Editing a minibinder against the pilus assembly protein CpaE

The target was the pilus assembly protein CpaE from Chloroflexota, possibly a single domain of it: MIPLSLAQQLKSAGLIWRTNNYDFFAIPERGLDDRVFVLADMMAYTELVQGWPVVAFHGTAEWALDYILTSEVVWVPTEEQLRLALLEQLRAAGDEAEFSLEAGAEGYRLIIPGHGEPLFIAAPTAGEAYGQALLHLLRQP

The starting minibinder was: NNLNEEKTGFMVELEEEKKYVYMHVVKIIEKGGKKERLPFTLPYPKGEMSLRDIAKEAVSIVRAQ

Folding the sequences together gives this model.
């Protein structure tokens, strides 16, 4: 999984969580910062409360949360989800949605050729490489 | 319903380690105002299944309990 800090930066940069079963999420600032939860119908699911989108918790009275606003949770996307989001962002920008990932002894190097100067991202994992590249693109004006 | 009604909930958490992913599951059973927590952990070797497929399988195993 990517670091929670990168997931939080992606959310702040405008990454939208389109919730699906078996997605992962974190709940920052509630004493749960180091824990990663699974979105599944029997334990945590999405609904509207008074028209507000929430993550509702089934049987979670242990930590006194019946629900929390989706705006207050952080999607922790998988490597595959980050790769697909990166491709979507490149297509939306009018690019050919092209990149290469090189693995080596020192980690991963992601190369996005683009229309002008190429973007290079180095990271210890492929998920972090995709996440950092996506963050760079989401921060562009 | 009544005091004999049983309510069941689950918490499923991911822990990723160097060679393994652990799915930590807590089954929460509430009956007669009392809560029972039944914890267990399902280990999965990394590189064989996607993380989302691991989570799906862990939930499926727990549902079969």
């Amino acid at each position: 999984m990517i670091p929670l800090s990168l997931a939080q930066q992606l959310k702040s940069a405008g990454l939208i969580w389109r919730t699906n079963n078996y997605d992962f999420f974190a709940i920052p600032e509630r004493g749960l910062d180091d824990r990663v939860f699974v979105l599944a119908d029997m334990m945590a699911y999405t609904e509207l409360v008074q028209g507000w989108p929430v993550v509702a918790f089934h049987g979670t009275a242990e930590w006194a949360l019946d629900y929390i606003l989706t705006s207050e949770v952080v999607w922790v996307p998988t490597e595959e989800q980050l790769r697909l989001a990166l491709l979507e962002q490149l297509r939306a920008a009018g690019d050919e949605a092209e990149f290469s990932l090189e693995a080596g002894a020192e980690g991963y190097r992601l190369i996005i050729p683009g229309h002008g100067e190429p973007l290079f991202i180095a990271a210890p994992t492929a998920g972090e490489a995709y996440g950092q590249a996506l963050l760079h693109l989401l921060r562009q004006p | 319903n009544n005091l004999n009604e049983e309510k069941t909930g689950f918490m499923v958490e991911l822990e990723e380690e160097k060679k393994y992913v652990y799915m930590h599951v807590v089954k929460i059973i509430e009956k007669g105002g009392k809560k029972e927590r039944l914890p267990f952990t399902l280990p999965y070797p990394k590189g064989e299944m996607s993380l989302r497929d691991i989570a799906k399988e862990a939930v499926s195993i727990v549902r079969a309990q």

All structures and rankings here came from computed predictions of the interface, and no affinity was measured.

1. The first candidate carried p.Lys56Glu in the binder's helix, where lysine rested against target Tyr22. It ranked about level with the starting design, which stayed the current lead. Glutamate touched the same ring, suggesting that this contact cared little about charge. Binder Val12 also lost contact with target Met43.

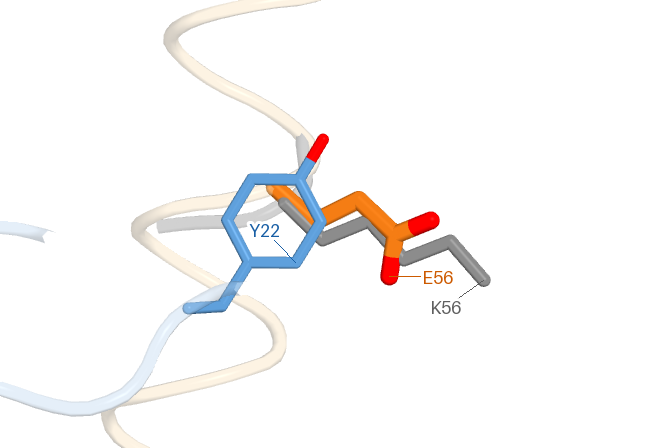
The p.Lys56Glu edit beside target Tyr22, with the old side chain gray, the new one orange and target residues blue. Throughout, dashed lines are the polar contacts of just the one model drawn; the description keeps to bonds found in a majority of the models.

2. In the binder's first strand, p.Phe10Leu replaced a ring that lay against target Met42 and Met43. The candidate ranked better and became the current lead. Leucine only grazed those methionines, so added contact did not explain the gain. Perhaps the smaller side chain was easier to accommodate.

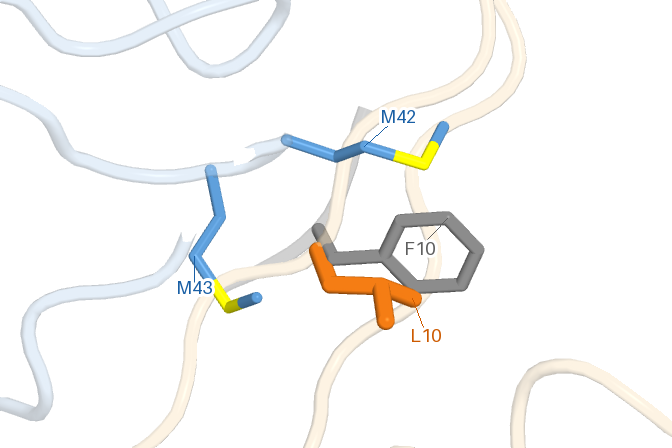
The p.Phe10Leu edit with target Met42 and Met43.

3. This candidate combined p.Glu16Tyr in the first strand, p.Ile28Gln in the second and p.Val59Phe in the helix. Glu16 had hydrogen-bonded to the backbone of target Met1, Ile28 had touched target Gly59 and Thr60, and Val59 had met target Tyr22. It ranked far worse. No reliable binding arrangement emerged, and the damage could not be assigned to any one edit.

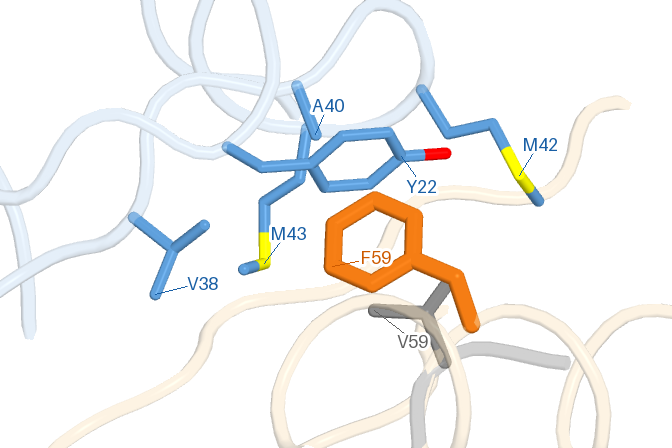
The p.Val59Phe edit among target Tyr22, Val38, Ala40, Met42 and Met43.

4. The edit p.Val12Ile enlarged a first-strand residue that both touched target Val38 and shared a backbone hydrogen bond with it. The result ranked worse than the current lead. Isoleucine kept both interactions and reached target Met43, while binder Glu13 and Met23 gained contacts with target Arg35 and Phe24, respectively. The extra bulk may have strained the strand pairing despite the added contacts.

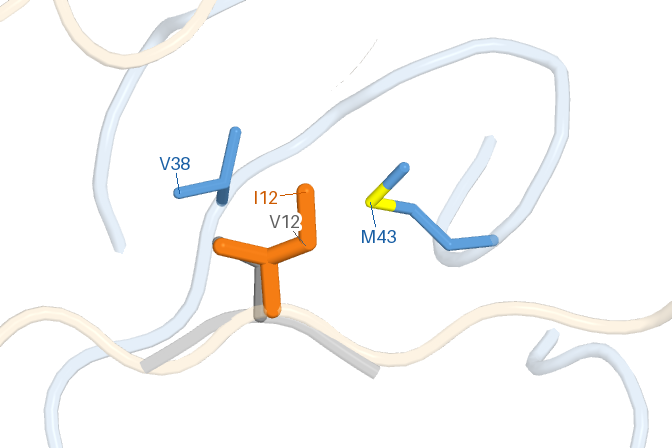
The p.Val12Ile edit next to target Val38 and Met43.

5. Binder Met11, in the first strand, lay against target Phe37 and Trp63 before the edit p.Met11Arg. This candidate ranked far worse and could not be placed on the target with confidence. A charged group was probably a poor substitute for a nonpolar chain beside these rings, since burying a charge means stripping away its water.

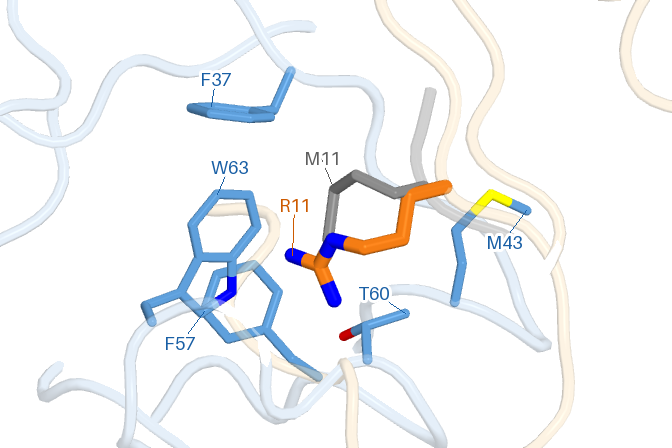
The p.Met11Arg variant overlaid on the earlier pose, near target Phe37, Thr60 and Trp63.

6. With p.Gly9Val, a side chain was added at a first-strand position that had only brushed target Met42 and His58. It ranked worse. Valine contacted target Met43 and His58, and binder Glu16 gained contact with target Met1. These additions did not explain the drop, although glycine's backbone freedom may have been useful here.

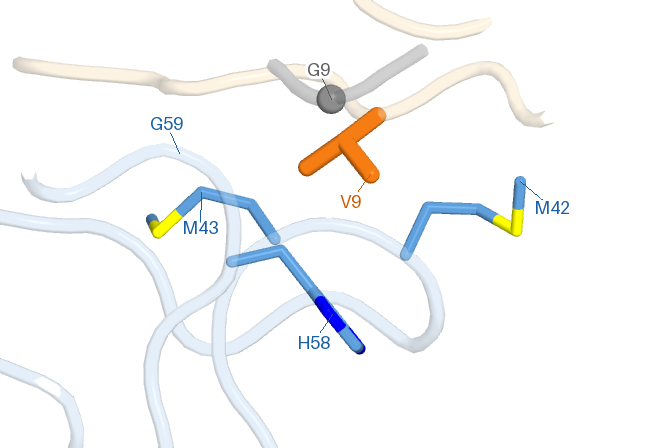
The p.Gly9Val edit with target Met42, Met43, His58 and Gly59.

7. The helix edit p.Arg52Gln replaced an arginine that formed a salt bridge with target Asp23, hydrogen-bonded to the backbone of target Asn21 and touched target Phe24 and Thr78. Ranking better, this candidate became the current lead. Glutamine kept the Phe24 and Thr78 contacts and bonded to the backbone of target Tyr22 instead, while binder Arg37 lost its salt bridge to target Glu62. A shorter, neutral amide apparently suited this partly polar site.

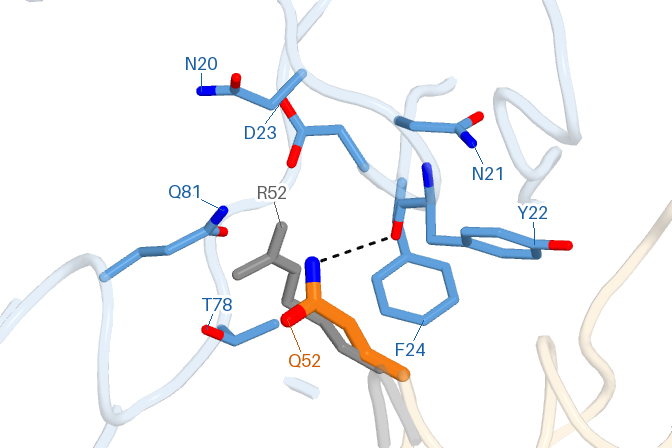
The p.Arg52Gln edit among target Asn21, Tyr22, Asp23, Phe24 and Thr78.

8. Next came p.Glu30Tyr, at a second-strand position with no persistent target contact. The candidate ranked worse. Tyrosine found no lasting partner either, but the binder shifted and its Leu14 gained contact with target Met1. The effect was presumably indirect.

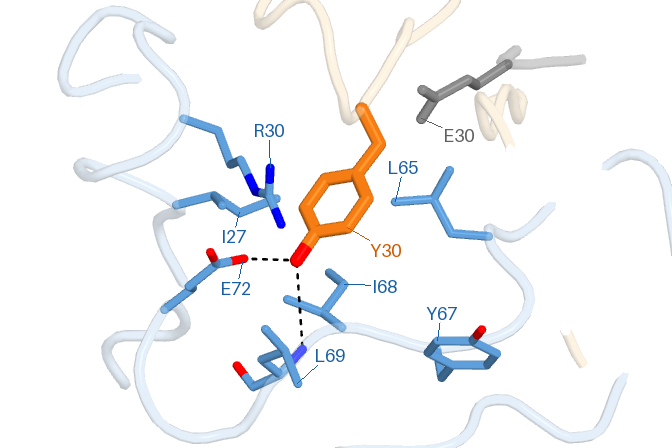
The p.Glu30Tyr edit, with the old binder overlaid on the new pose and target Arg30, Tyr67 and Glu72 drawn.

9. Binder Glu13, in the first strand, formed a salt bridge with target Arg35 and leaned on target Phe37. Replacing it through p.Glu13His gave a candidate that ranked worse. Histidine touched both residues without the salt bridge, and that loss may have mattered. Elsewhere, binder Ile28 gained contact with target Gly59, and binder Arg37 recovered its bridge to target Glu62.

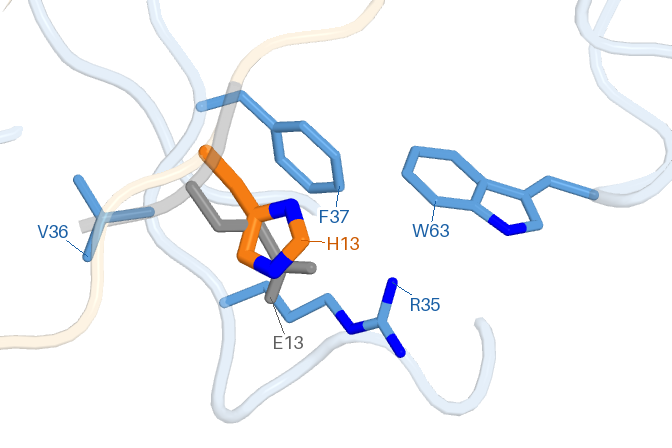
The p.Glu13His edit with target Arg35, Val36, Phe37 and Trp63.

10. The edit p.Glu13Tyr changed the same glutamate beside target Arg35 and Phe37. This one ranked far worse, and the prediction settled on no dependable pose. Losing the charge pair may have contributed, but there were no contacts to show why tyrosine fared so poorly.

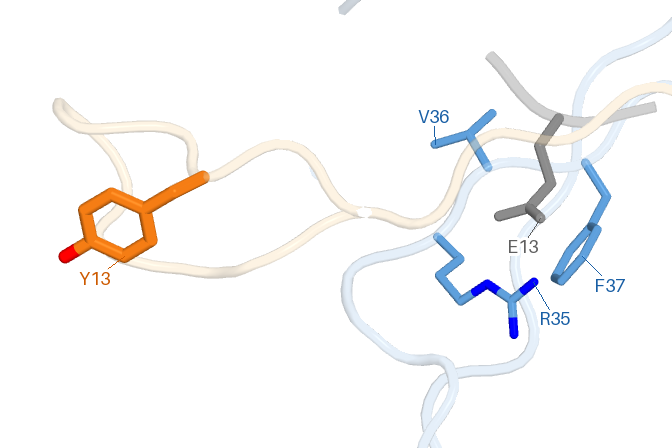
The p.Glu13Tyr variant overlaid on the earlier pose, beside target Arg35, Val36 and Phe37.

11. This candidate joined p.Glu13Trp, p.Leu14Ile and p.Lys56Glu. Glu13 had engaged target Arg35 and Phe37, its strand neighbor Leu14 had touched target Phe24 and paired with the backbone of target Val36, and Lys56 had met target Tyr22. The combination ranked better, and all three edits passed into the current lead. Tryptophan lay against Arg35 and Phe37, isoleucine kept leucine's interactions and added packing against Val36, and glutamate stayed on Tyr22. Binder Arg37 also regained its bridge to target Glu62. A broad indole beside arginine, or a strand-favoring isoleucine, could have offset the lost Glu13 salt bridge, but neither was tested alone.

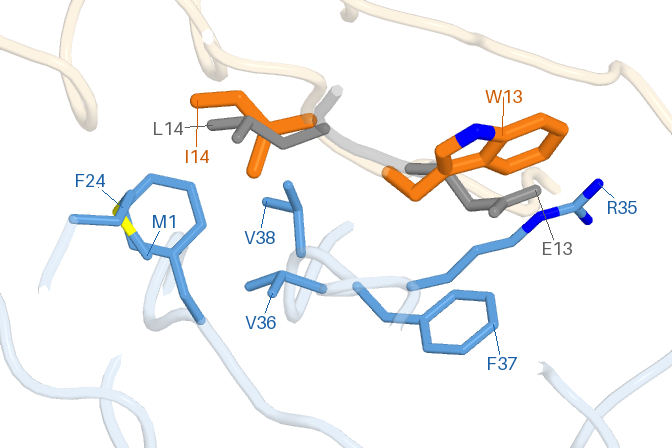
The p.Leu14Ile and p.Glu13Trp edits with target Phe24, Arg35, Val36 and Phe37.

12. With p.Met11Gly, the binder gave up the side chain that contacted target Phe37 and Trp63. The candidate ranked worse. Glycine hardly reached target Met43 and Trp63, and binder Arg63 traded its salt bridge with target Asp41 for contact with target Met42. As with arginine at position 11, the likely cost was the loss of nonpolar cover for the aromatic patch.

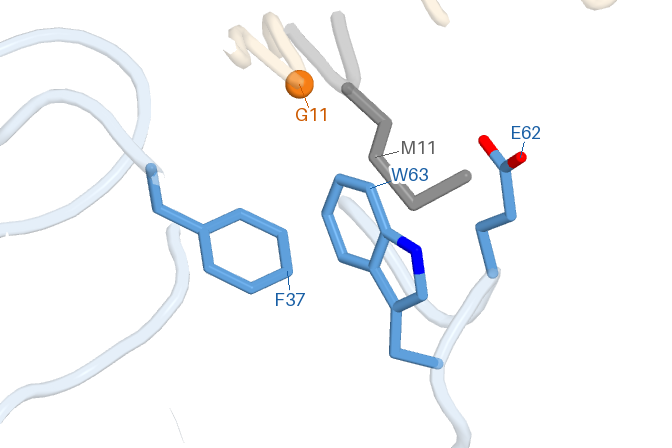
The p.Met11Gly edit near target Phe37, Glu62 and Trp63.

13. In the binder's third strand, p.Lys35Met replaced a lysine in only marginal contact with target Glu62. It ranked far worse, with no trustworthy placement on the target. So slight a contact did not explain so large a fall, though longer-range attraction to the glutamate may have played a part.

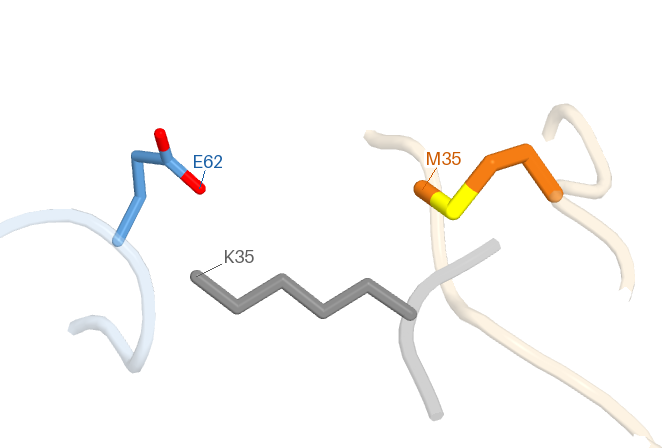
The p.Lys35Met variant overlaid on the earlier pose, with target Glu62.

14. In the current lead, binder Gln52 hydrogen-bonded to target Asp23 and the backbone of target Tyr22, and touched target Tyr22, Phe24 and Thr78. The candidate carrying p.Gln52Phe ranked worse. Phenylalanine retained only the packing against Tyr22, probably because a rigid ring could neither supply the hydrogen bonds nor fit where the amide had.

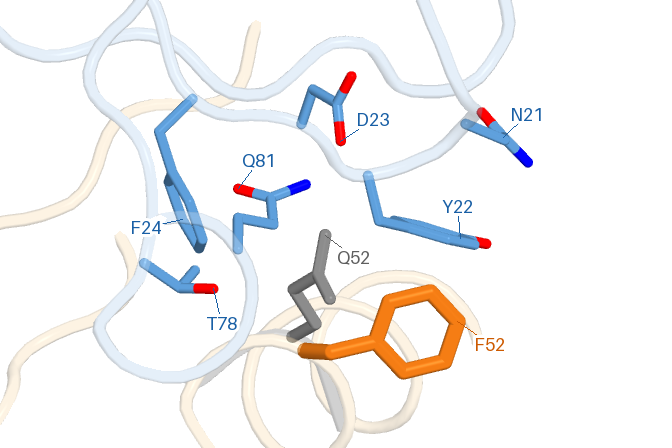
The p.Gln52Phe edit among target Tyr22, Asp23, Phe24 and Thr78.

15. Here p.Gln52Phe was accompanied by p.Lys7Ile and p.Glu56Met. Gln52 had held the network just described, first-strand Lys7 had lacked a regular partner, and Glu56 had touched target Tyr22. Together they ranked far worse. Ile7 reached target Met42, while Phe52 and Met56 both met Tyr22. The missing hydrogen bonds likely contributed, and the steeper fall suggested a further cost from one or both added edits.

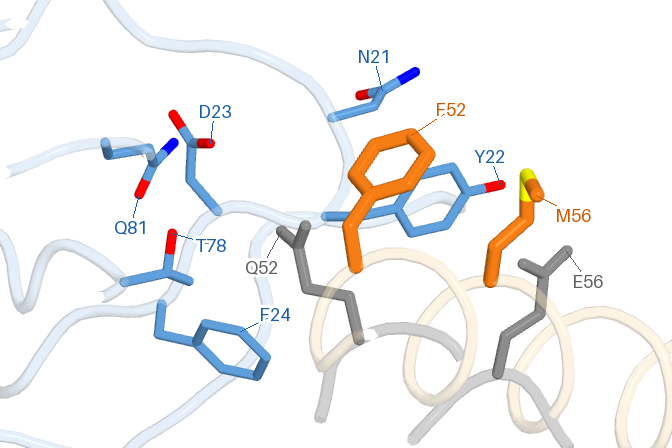
The p.Gln52Phe and p.Glu56Met edits with target Tyr22, Asp23, Phe24 and Thr78.

16. Another candidate combined p.Val12Thr, p.Gln52His and p.Val59Phe. Val12 had paired with target Val38, Gln52 had bonded to target Tyr22 and Asp23, and Val59 had rested on Tyr22. It ranked far worse than the current lead. Threonine preserved valine's interactions, histidine kept only packing against Tyr22, and phenylalanine extended to target Ala40 and Met42. Other helix contacts appeared, but binder Arg63 lost its bridge to target Asp41. Lost polar interactions may have outweighed the added packing, with no single edit clearly responsible.

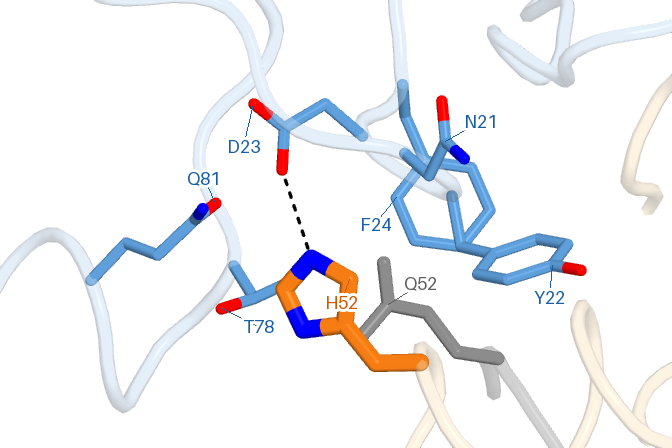
The p.Gln52His edit beside target Tyr22, Asp23, Phe24 and Thr78.

17. The edit p.Trp13Leu arrived with two reversions, p.Ile14Leu and p.Glu56Lys. Trp13 had covered target Arg35 and Phe37, Ile14 had touched target Phe24 and Val36, and Glu56 had met target Tyr22. This set ranked worse. The replacements kept those partners and Leu14 added target Met1, but binder Met11 slipped off target Phe37 and binder Gln52 lost its packing against Tyr22. The edits together may have loosened the surrounding fit.

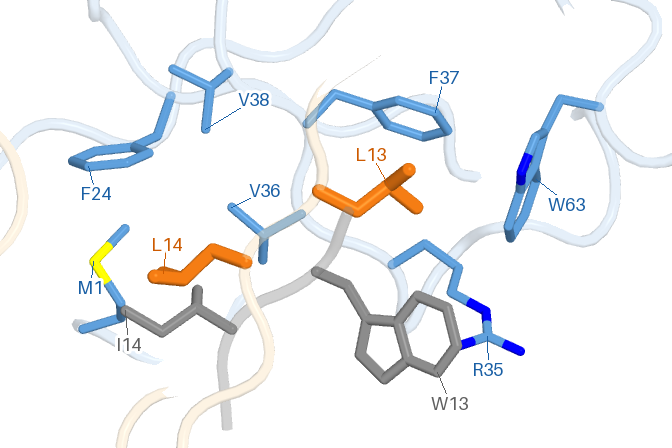
The p.Ile14Leu and p.Trp13Leu edits with target Met1, Phe24, Arg35, Val36 and Phe37.

18. This candidate carried p.Val12Met, p.Arg37Asn and p.Ala55Pro. Val12 had paired with target Val38, third-strand Arg37 had bridged to target Glu62, and Ala55 in the helix had nestled against target Phe24 and Val38. It ranked far worse, and its position on the target was uncertain. Proline within a helix was a plausible cause, since it breaks backbone hydrogen bonding, but the other edits could also have hurt.

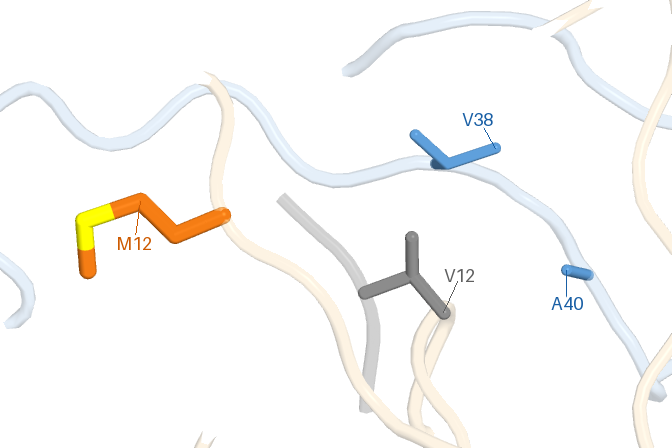
The p.Val12Met edit overlaid on the earlier pose, near target Val38 and Ala40.

19. The edits p.Leu10Val, p.Glu30Arg and p.Arg63His were made together. Leu10 and the helix residue Arg63 had both touched target Asp41, the arginine also forming a salt bridge, while Glu30 had no stable partner. The candidate ranked far worse and yielded no reliable pose. Disruption around Asp41 was one possibility, though an edit at binder position 30 had already done harm without direct contact.

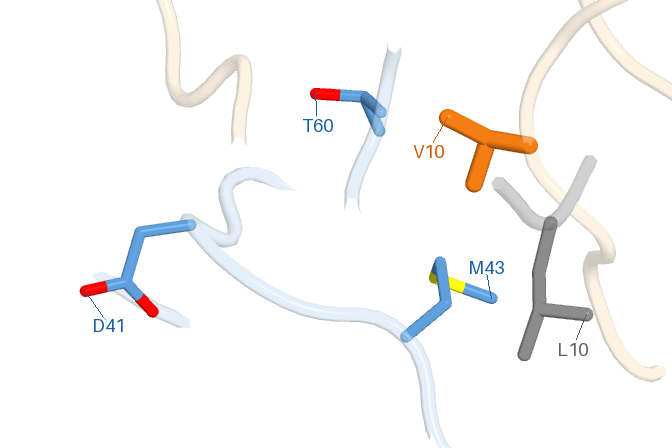
The p.Leu10Val edit with target Asp41, Met43 and Thr60.

The best design overall was candidate 11, which carried p.Phe10Leu, p.Glu13Trp, p.Leu14Ile, p.Arg52Gln and p.Lys56Glu. It ranked far better than the start, and its interface was predicted with confidence. Its sequence was: NNLNEEKTGLMVWIEEEKKYVYMHVVKIIEKGGKKERLPFTLPYPKGEMSLQDIAEEAVSIVRAQ

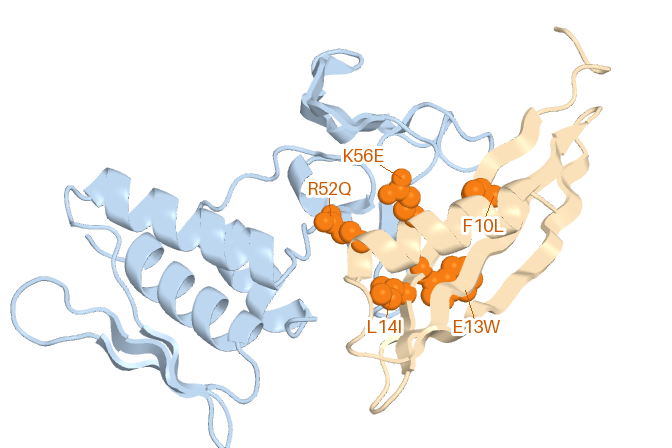
The whole final complex, with the target pale blue, the binder pale orange and side chains that differ from the start as orange spheres.

The predictions favored a binder whose first strand paired with the target backbone, through binder Val12 to target Val38 and binder Ile14 to target Val36. Along that strand, they preferred leucine to phenylalanine at position 10, glycine to valine at 9 and valine to isoleucine at 12. Position 11 did best with nonpolar methionine against target Phe37 and Trp63. Tryptophan at 13, over target Arg35 and Phe37, was favored together with binder Ile14 and Glu56.

On the helix, the predictions favored glutamine at 52, a neutral side chain able to hydrogen-bond to target Tyr22 and Asp23. Binder Leu51, Ala55 and Val59 supplied nonpolar contact around target Phe24 and Tyr22, while binder Arg37 and Arg63 paired with target Glu62 and Asp41, respectively.

The changes to avoid, judging by single edits to the binder, included arginine or glycine at 11, histidine or tyrosine at 13, tyrosine at 30, methionine in place of Lys35 and phenylalanine at 52. Proline at 55 and phenylalanine at 59 were suspect only as parts of combinations. Extra contacts often accompanied a worse rank, so the predictions appeared to favor a close fit along the strand and an intact polar network at position 52 over simply touching more of the target.